# Exploring a nanobody's interface with an EthD domain protein

The target is an EthD domain-containing protein from Alphaproteobacteria.

Target sequence: MPAAFFIVRATVTDPAKRAAFDAWYSREHVPDAVKSFGATRAWRYWSLTEPSLHHAMYQFPDQDALDRAMSGPHLDRLIADFNRDWPDETRTREMLVLAEEFVP

Starting nanobody, numbered sequentially rather than by an antibody scheme: QVQLVESGGGLVQAGGSLRLSCGASGTIFSIDTAGWYRQASGKQRELVASIFLSGSTNYADSVKGRFTISRDNAKNTVYLQMNSLKPEDTAVYYCKALVRLRDDSPFYWGQGTQVTVSS

Computed backbone of the complex, before any changes:
């Protein structure tokens, strides 16, 4: 079964907020999300071409596991937690199924 | 302000059928991942069926073979065809979807539609 992924991209327009956002996401939000979703791995990124843009990416063993996480009660709570602490920061979302992994 | 709106609920005899629809009450680009959930009185809300933009689907065991989730991407509408209805299917049915807007892709819940199956 191919792996599946959930990606959340947040825009932190005010540069003065980025250090606090970075620390909050690392200390609190990713660990909670990984545990709550049952994700197998997670990554965080700051974009090199758009400095305001932060990515969080969560890996799941398959599409069924992703579906269960997105359908569960924890997603709404995690969104509410984000909105409480970061009311001005918008987000876009993407869901992916692994088509190919190439290992040279 | 965008809101998901369910329709097609009502009172039906056991063994009957209903078709639920879910659409948006405002301007959107598209509906991505969507699902139907239900909550019976005194119980937790549960997933009934989900569908991705690709058309891939998933169903709760209790509805497999009786319910079919589908989508019409041109109309930005998601459907739940419910056949062979049983009294235990009585619940408020909710649509939840990832909605793509110009600068945002929020998850929205609908307000729910009542389905009552009489014996």
């Amino acid at each position: 079964m191919p792996a599946a992924f959930f990606i959340v991209r947040a825009t932190v327009t005010d540069p003065a907020k980025r250090a606090a956002f970075d620390a909050w996401y690392s200390r609190e939000h990713v660990p909670d999300a990984v545990k709550s979703f049952g994700a197998t791995r997670a990554w965080r990124y700051w974009s090199l071409t758009e400095p305001s843009l932060h990515h969080a990416m969560y890996q799941f063993p398959d599409q069924d596991a992703l579906d269960r996480a997105m359908s569960g009660p924890h997603l709404d709570r995690l969104i509410a937690d984000f909105n409480r602490d970061w009311p001005d920061e918008t987000r876009t979302r993407e869901m992916l199924v692994l088509a190919e992994e190439f290992v040279p | 302000q965008v809101q998901l709106v369910e329709s097609g609920g009502g009172l039906v005899q056991a063994g009957g059928s209903l078709r639920l629809s879910c659409g948006a009450s405002g301007t959107i680009f598209s509906i991505d991942t969507a699902g139907w959930y239900r909550q019976a009185s005194g119980k937790q809300r549960e997933l009934v069926a989900s569908i991705f933009l690709s058309g891939s689907t998933n169903y709760a065991d209790s509805v497999k073979g009786r319910f079919t989730i589908s989508r019409d991407n041109a109309k930005n509408t998601v459907y739940l065809q419910m056949n062979s209805l049983k009294p235990e299917d009585t619940a408020v049915y909710y649509c939840k979807a990832l909605v793509r807007l110009r600068d945002d892709s929020p998850f929205y819940w609908g307000q729910g539609t009542q389905v009552t199956v009489s014996s």

Nothing here is measured in a lab: every structure and outcome is a computational prediction.

## 1. Thr33Val

Does Thr33Val, in the nanobody's CDR1 loop, make binding tighter or looser? Tighter, according to the prediction. Both side chains rest against the target's Met95, and trading a hydroxyl for a methyl plausibly suits that greasy neighbor. The gain comes despite lost contacts elsewhere, including a salt bridge from binder Lys96 to target Asp76. This mutant becomes the parent sequence, the base for further mutations.

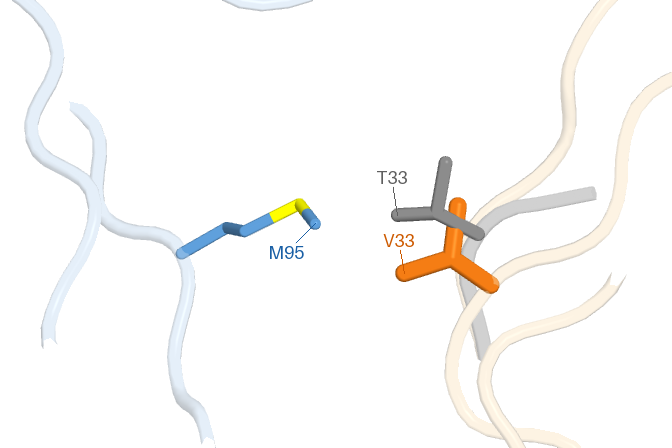
Thr33Val beside Met95, with the old side chain in gray, the new one in orange and the target in blue. Each close-up shows one of several predicted models, with close polar atoms joined by dashes; a bond that most other predictions lack is treated as absent in the text.

## 2. Arg100Ile

What is the expected effect of Arg100Ile in CDR3? Binding is expected to fall sharply. In the parent sequence, Arg100 lies near the target's Arg9, so removing its charge might seem helpful. Yet the mutant cannot be placed reliably on the target, and the contacts leave the loss unexplained. Arg100 stays.

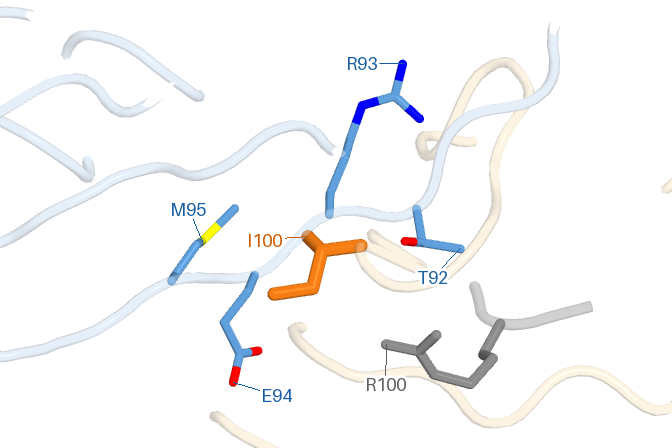
Arg100Ile laid onto the parent's pose, near target Thr92, Arg93, Glu94 and Met95.

## 3. Asn58Arg

Does Asn58Arg in CDR2 improve on the parent sequence? Yes, predicted binding improves. Asparagine hydrogen-bonds to Asp64 and Asp67 on a target helix. Arginine forms salt bridges with both and also leans against the target's Gln63 and Asp64. A long, positive side chain appears to complement this acidic patch, and Arg58 is carried forward.

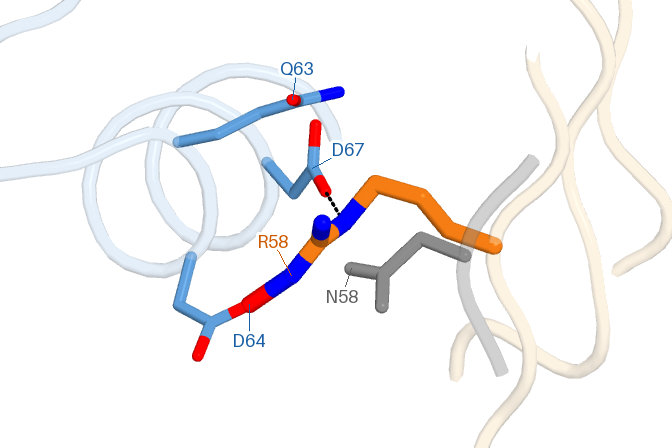
Asn58Arg with target residues Gln63, Asp64 and Asp67.

## 4. Arg58Gln

Does the Arg58Gln mutant hold the target more tightly or more loosely? More loosely, in the model. The salt bridges from this CDR2 position disappear, and glutamine only grazes the target's Gln63, Asp64 and Asp67. Polarity alone seems a poor substitute for arginine's charge and reach, so the parent sequence stands.

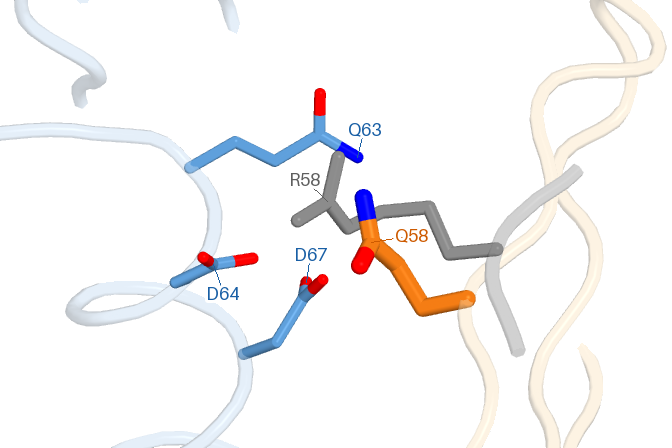
Arg58Gln beside the target's Gln63, Asp64 and Asp67.

## 5. Phe52Leu

What should Phe52Leu in CDR2 do to binding? It is expected to weaken it greatly. The phenylalanine ring lies against the target's Met95, whereas leucine loses that contact and just brushes Gln63. Both are hydrophobic, which suggests that the ring's length and flat face matter here. The mutation is dropped.

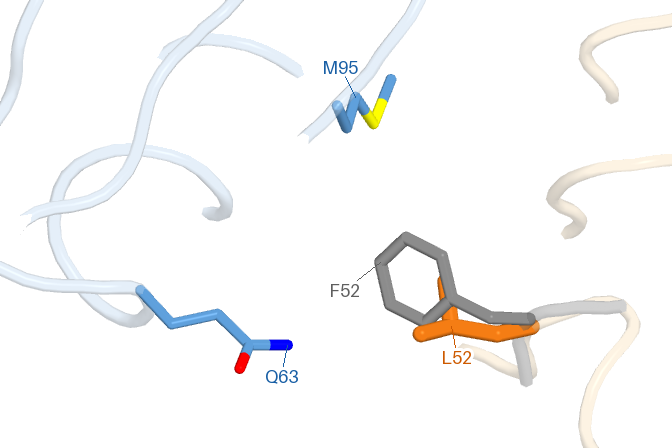
Phe52Leu with target residues Gln63 and Met95.

## 6. Pro106Tyr

Is binding improved by Pro106Tyr in CDR3? No, it is predicted to decline steeply. Neither residue makes more than glancing contact with the target's Arg93, but the neighbors suffer: binder Asp103 loses its backbone hydrogen bond to target Thr90, and binder Ser105 no longer sits against target Thr92. Proline's rigid ring may help shape the loop, and it is retained.

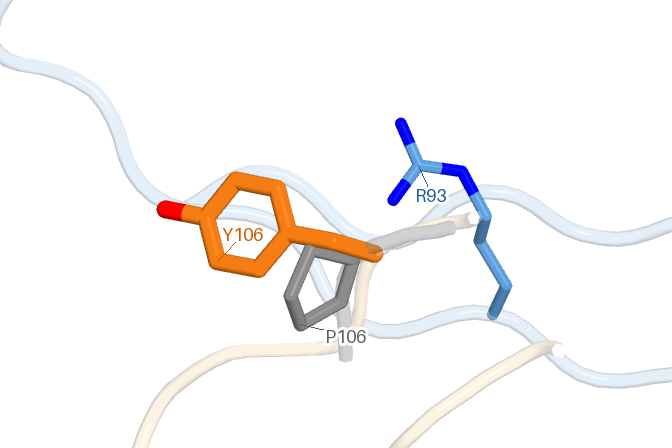
Pro106Tyr next to the target's Arg93.

## 7. Arg58Ile

Is the Arg58Ile mutant a tighter or a looser binder than the parent sequence? Far looser, by prediction. Arginine pairs with the target's Asp64 and Asp67, while isoleucine at this CDR2 site yields no trustworthy model of the complex. A branched hydrocarbon has nothing to offer those carboxylates, which is a likely cause. Arg58 remains.

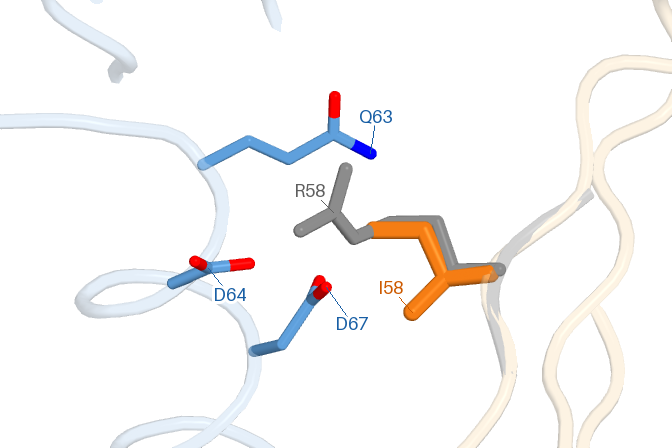
Arg58Ile superimposed on the parent's pose, with target Gln63, Asp64 and Asp67.

## 8. Asp104Thr

How is Asp104Thr in CDR3 expected to affect binding? It should make little difference to predicted binding. Threonine keeps aspartate's hydrogen bond to the backbone of target Arg91 but gives up the packing against target Thr90. That contact appears dispensable in this mutant. With nothing gained, the parent sequence keeps Asp104.

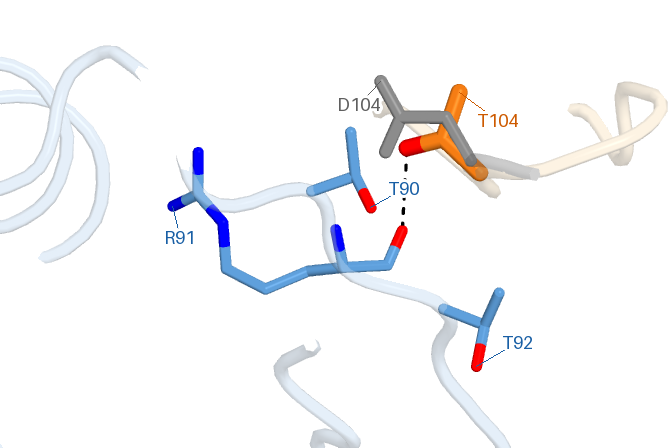
Asp104Thr alongside target Thr90, Arg91 and Thr92.

## 9. Ser105Tyr

Does Ser105Tyr in CDR3 give a better binder? No, modelled binding is much worse. Ser105 runs along a target strand, pairing backbone to backbone with Arg91, nestling against Thr92 and hydrogen-bonding with Arg93. The tyrosine mutant has no dependable placement on the target, so the structure cannot show what causes the drop. Serine stays.

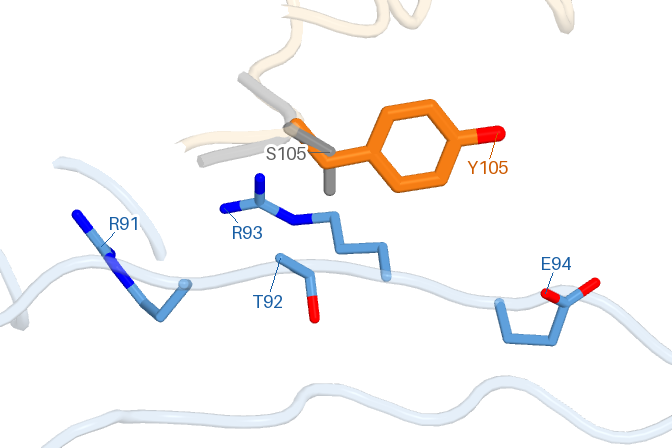
Ser105Tyr with target residues Arg91, Thr92, Arg93 and Glu94.

## 10. Asp103His

Does Asp103His in CDR3 tighten or loosen binding? The prediction is that it loosens it. Both residues hydrogen-bond to the target's Thr90 through their backbone, so the contacts do not explain the difference. Losing the negative charge may play a part. The parent sequence is unchanged.

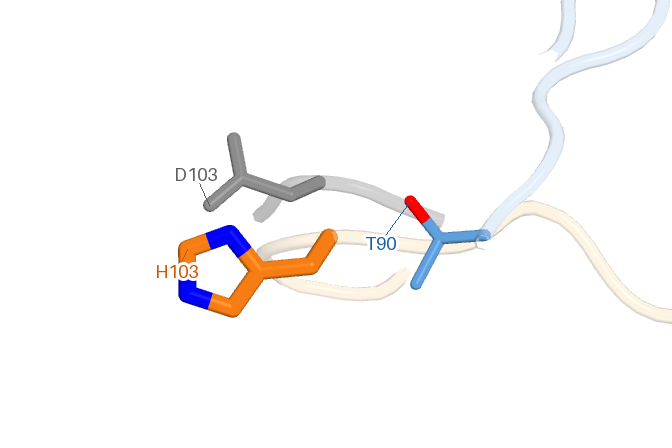
Asp103His beside the target's Thr90.

## 11. Phe107Ile

What effect should we expect from Phe107Ile in CDR3? A large loss of predicted binding. Phenylalanine spans the target's Leu75, Arg93 and Met95, linking a helix to a strand. Isoleucine reaches only Leu75 and Ile79 on the helix, while binder Arg58 ends up near the like-charged target Arg68. The broad ring seems better able to cover this surface, and Phe107 is kept.

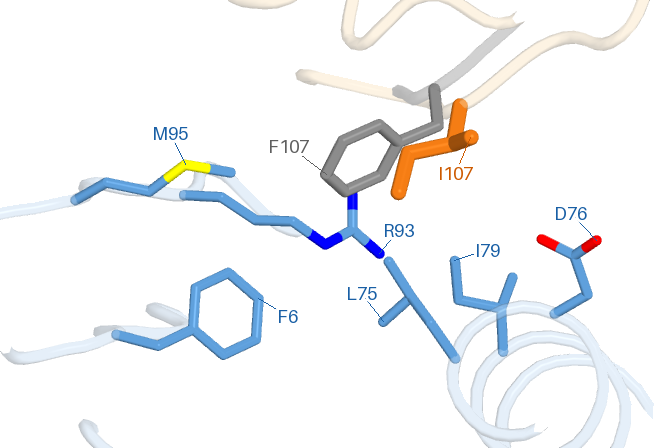
Phe107Ile among target Phe6, Leu75, Asp76, Ile79, Arg93 and Met95.

## 12. Phe52Tyr

Does Phe52Tyr in CDR2 improve binding over the parent sequence? Yes, computed binding improves. Tyrosine preserves the ring's contact with target Met95, and it also rests against and hydrogen-bonds to target Asp67. Elsewhere, binder Arg58 loses its salt bridge to Asp67 and approaches target Arg68, and binder Ser105 slips off target Thr92. The added hydroxyl apparently outweighs these changes, and Tyr52 joins the parent sequence.

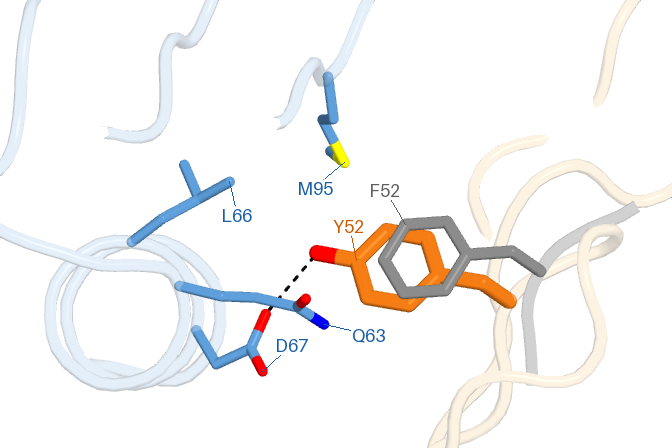
Phe52Tyr with the target's Gln63, Leu66, Asp67 and Met95.

## 13. Ser105Trp

Is binding tighter or looser with Ser105Trp in CDR3? Neither: the mutant is predicted to bind about as well. Tryptophan keeps the hydrogen bonds from its own backbone to target Arg91 and Arg93. It loses serine's side-chain bond to the Arg93 backbone but lies against Thr92 and Arg93, perhaps an even trade. Bulk alone is thus unlikely to explain the tyrosine result, although the parent sequence has since changed. Ser105 is retained.

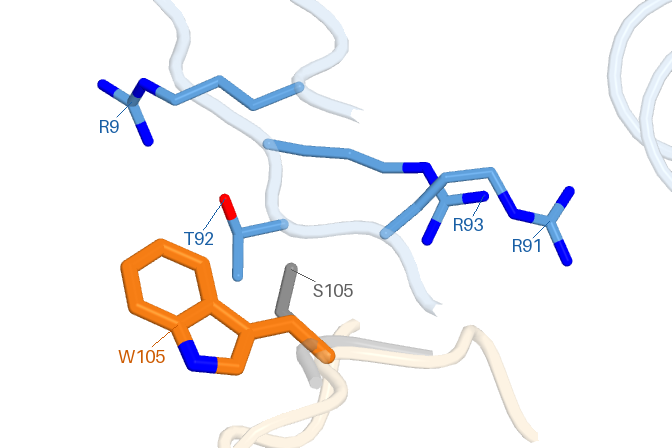
Ser105Trp near target Arg9, Arg91, Thr92 and Arg93.

## 14. Arg58Glu

What is Arg58Glu in CDR2 expected to do? It is expected to diminish binding severely. Arginine now forms a salt bridge with target Asp64 and rests against Asp67, with the target's Arg68 nearby. The glutamate mutant gives no convincing bound arrangement. Repulsion from the two aspartates probably exceeds any attraction to Arg68, and the mutation is discarded.

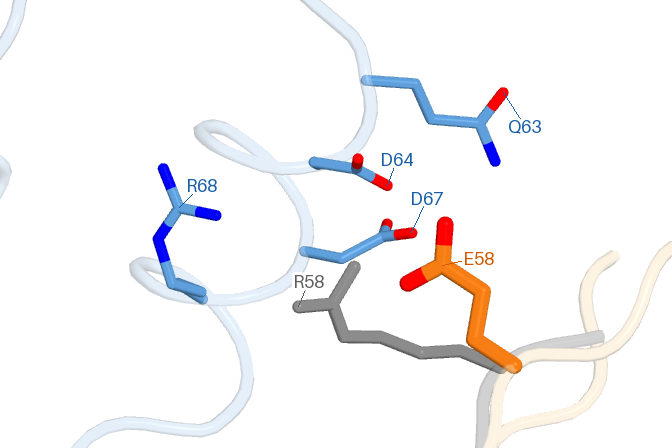
Arg58Glu overlaid on the parent's pose, with target Gln63, Asp64, Asp67 and Arg68.

## 15. Asp104Glu

Does the Asp104Glu mutant bind better than the parent sequence? Yes, it is predicted to. Glutamate at this CDR3 site keeps the contact with target Thr90 but loses the hydrogen bond to the backbone of target Arg91. Binder Asp103 also loses its backbone bond to Thr90. The same charge on a longer side chain may sit more comfortably, though the contacts do not account for the gain. Glu104 is carried forward.

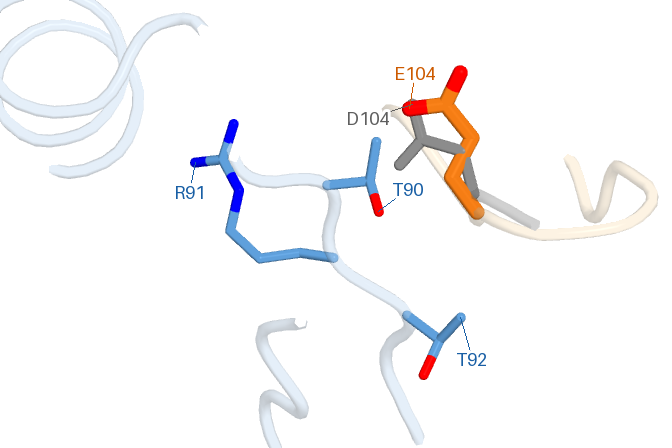
Asp104Glu beside target Thr90, Arg91 and Thr92.

## 16. Lys96Arg

Does Lys96Arg, at the base of CDR3, bind more tightly or more loosely? Neither, as modelled binding is on a par. Both residues form a salt bridge with the target's Asp76, and arginine adds a hydrogen bond to the backbone of target Met70. Either positive side chain seems to serve, so Lys96 stays.

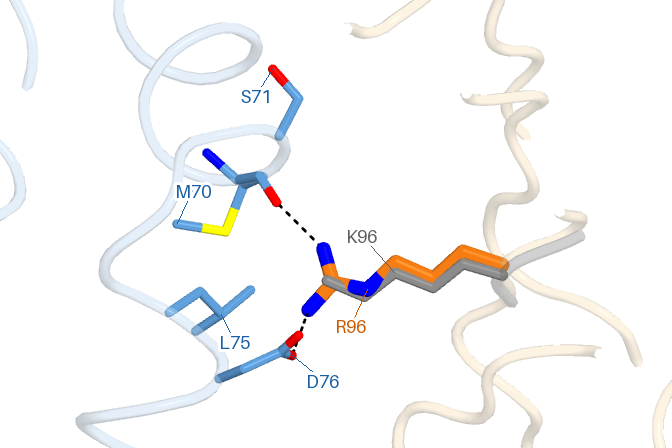
Lys96Arg with target residues Met70, Ser71, Leu75 and Asp76.

## 17. Tyr52Leu

How should Tyr52Leu in CDR2 change binding? It is expected to reduce it heavily. Leucine loses both the hydrogen bond to target Asp67 and the packing against target Met95, and scarcely reaches Gln63. Binder Arg58 regains its salt bridge to Asp67 and moves clear of target Arg68, but that apparently cannot make up for the missing ring. Tyr52 remains.

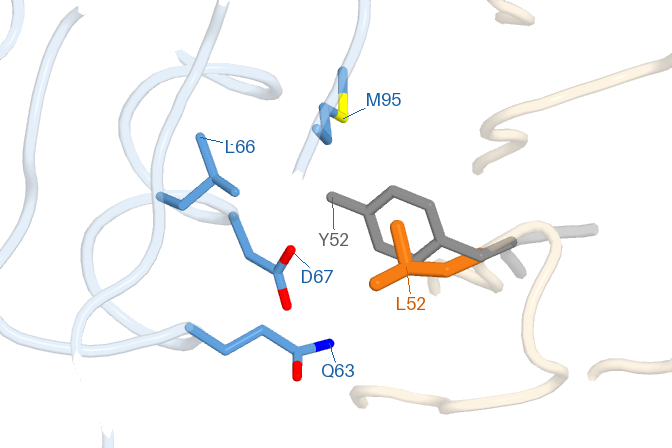
Tyr52Leu with the target's Gln63, Leu66, Asp67 and Met95.

## 18. Asp103Val

Is Asp103Val in CDR3 an improvement? No, predicted binding declines. Aspartate only skims the target's Thr90 and Thr92, and valine does much the same along Thr90 to Thr92, so direct contacts offer no explanation. Since histidine also fares worse here, aspartate's charge or its influence on the loop may matter. Asp103 is kept.

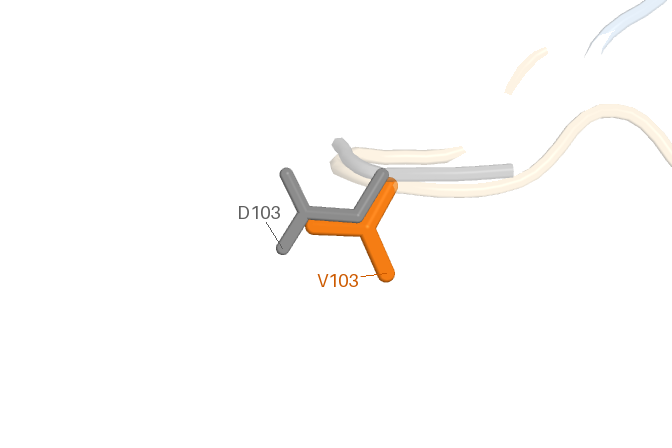
A close-up of Asp103Val, with no target residue near enough to be drawn.

## The resulting design

The best design combines Thr33Val, Phe52Tyr, Asn58Arg and Asp104Glu. It is predicted to bind far better than the starting nanobody, and its interface is modelled with confidence.

Final sequence: QVQLVESGGGLVQAGGSLRLSCGASGTIFSIDVAGWYRQASGKQRELVASIYLSGSTRYADSVKGRFTISRDNAKNTVYLQMNSLKPEDTAVYYCKALVRLRDESPFYWGQGTQVTVSS

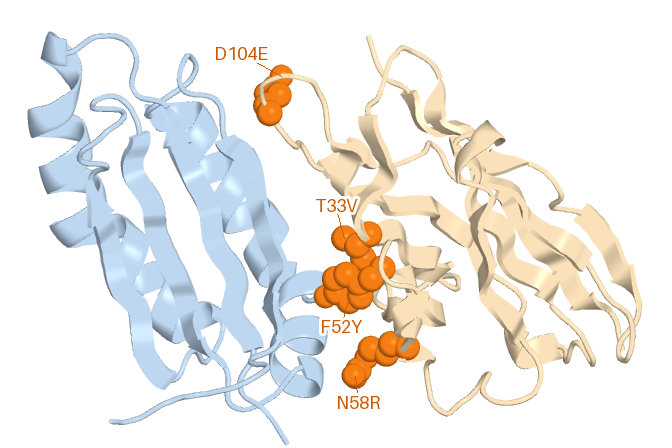
The whole final complex, with the target in pale blue, the binder in pale orange and the mutated side chains as orange spheres.

## What this target wants from a binder

Around the target's Met95, the predictions favor hydrophobic and aromatic side chains: valine over threonine at binder position 33, and a ring at 52, preferably tyrosine, which also hydrogen-bonds to target Asp67. They likewise prefer a ring at binder position 107, where phenylalanine covers target Leu75, Ile79 and Arg93 in the final model.

Opposite the target's acidic helical surface, they favor positive charge. Binder Arg58 pairs with target Asp64, and either lysine or arginine at binder position 96 pairs with target Asp76.

Along the target's Thr90 to Arg93, they favor a CDR3 with Asp103, Glu104 and Pro106, and with backbone hydrogen bonds from position 105, where serine and tryptophan do about equally well.

The binder changes to avoid, by these predictions, are leucine at 52, isoleucine at 107, and neutral or acidic replacements for Arg58. Tyrosine at 105 or 106, isoleucine at 100, and histidine or valine at 103 are also disfavored, a reminder that even loop residues with little direct contact can be costly to replace.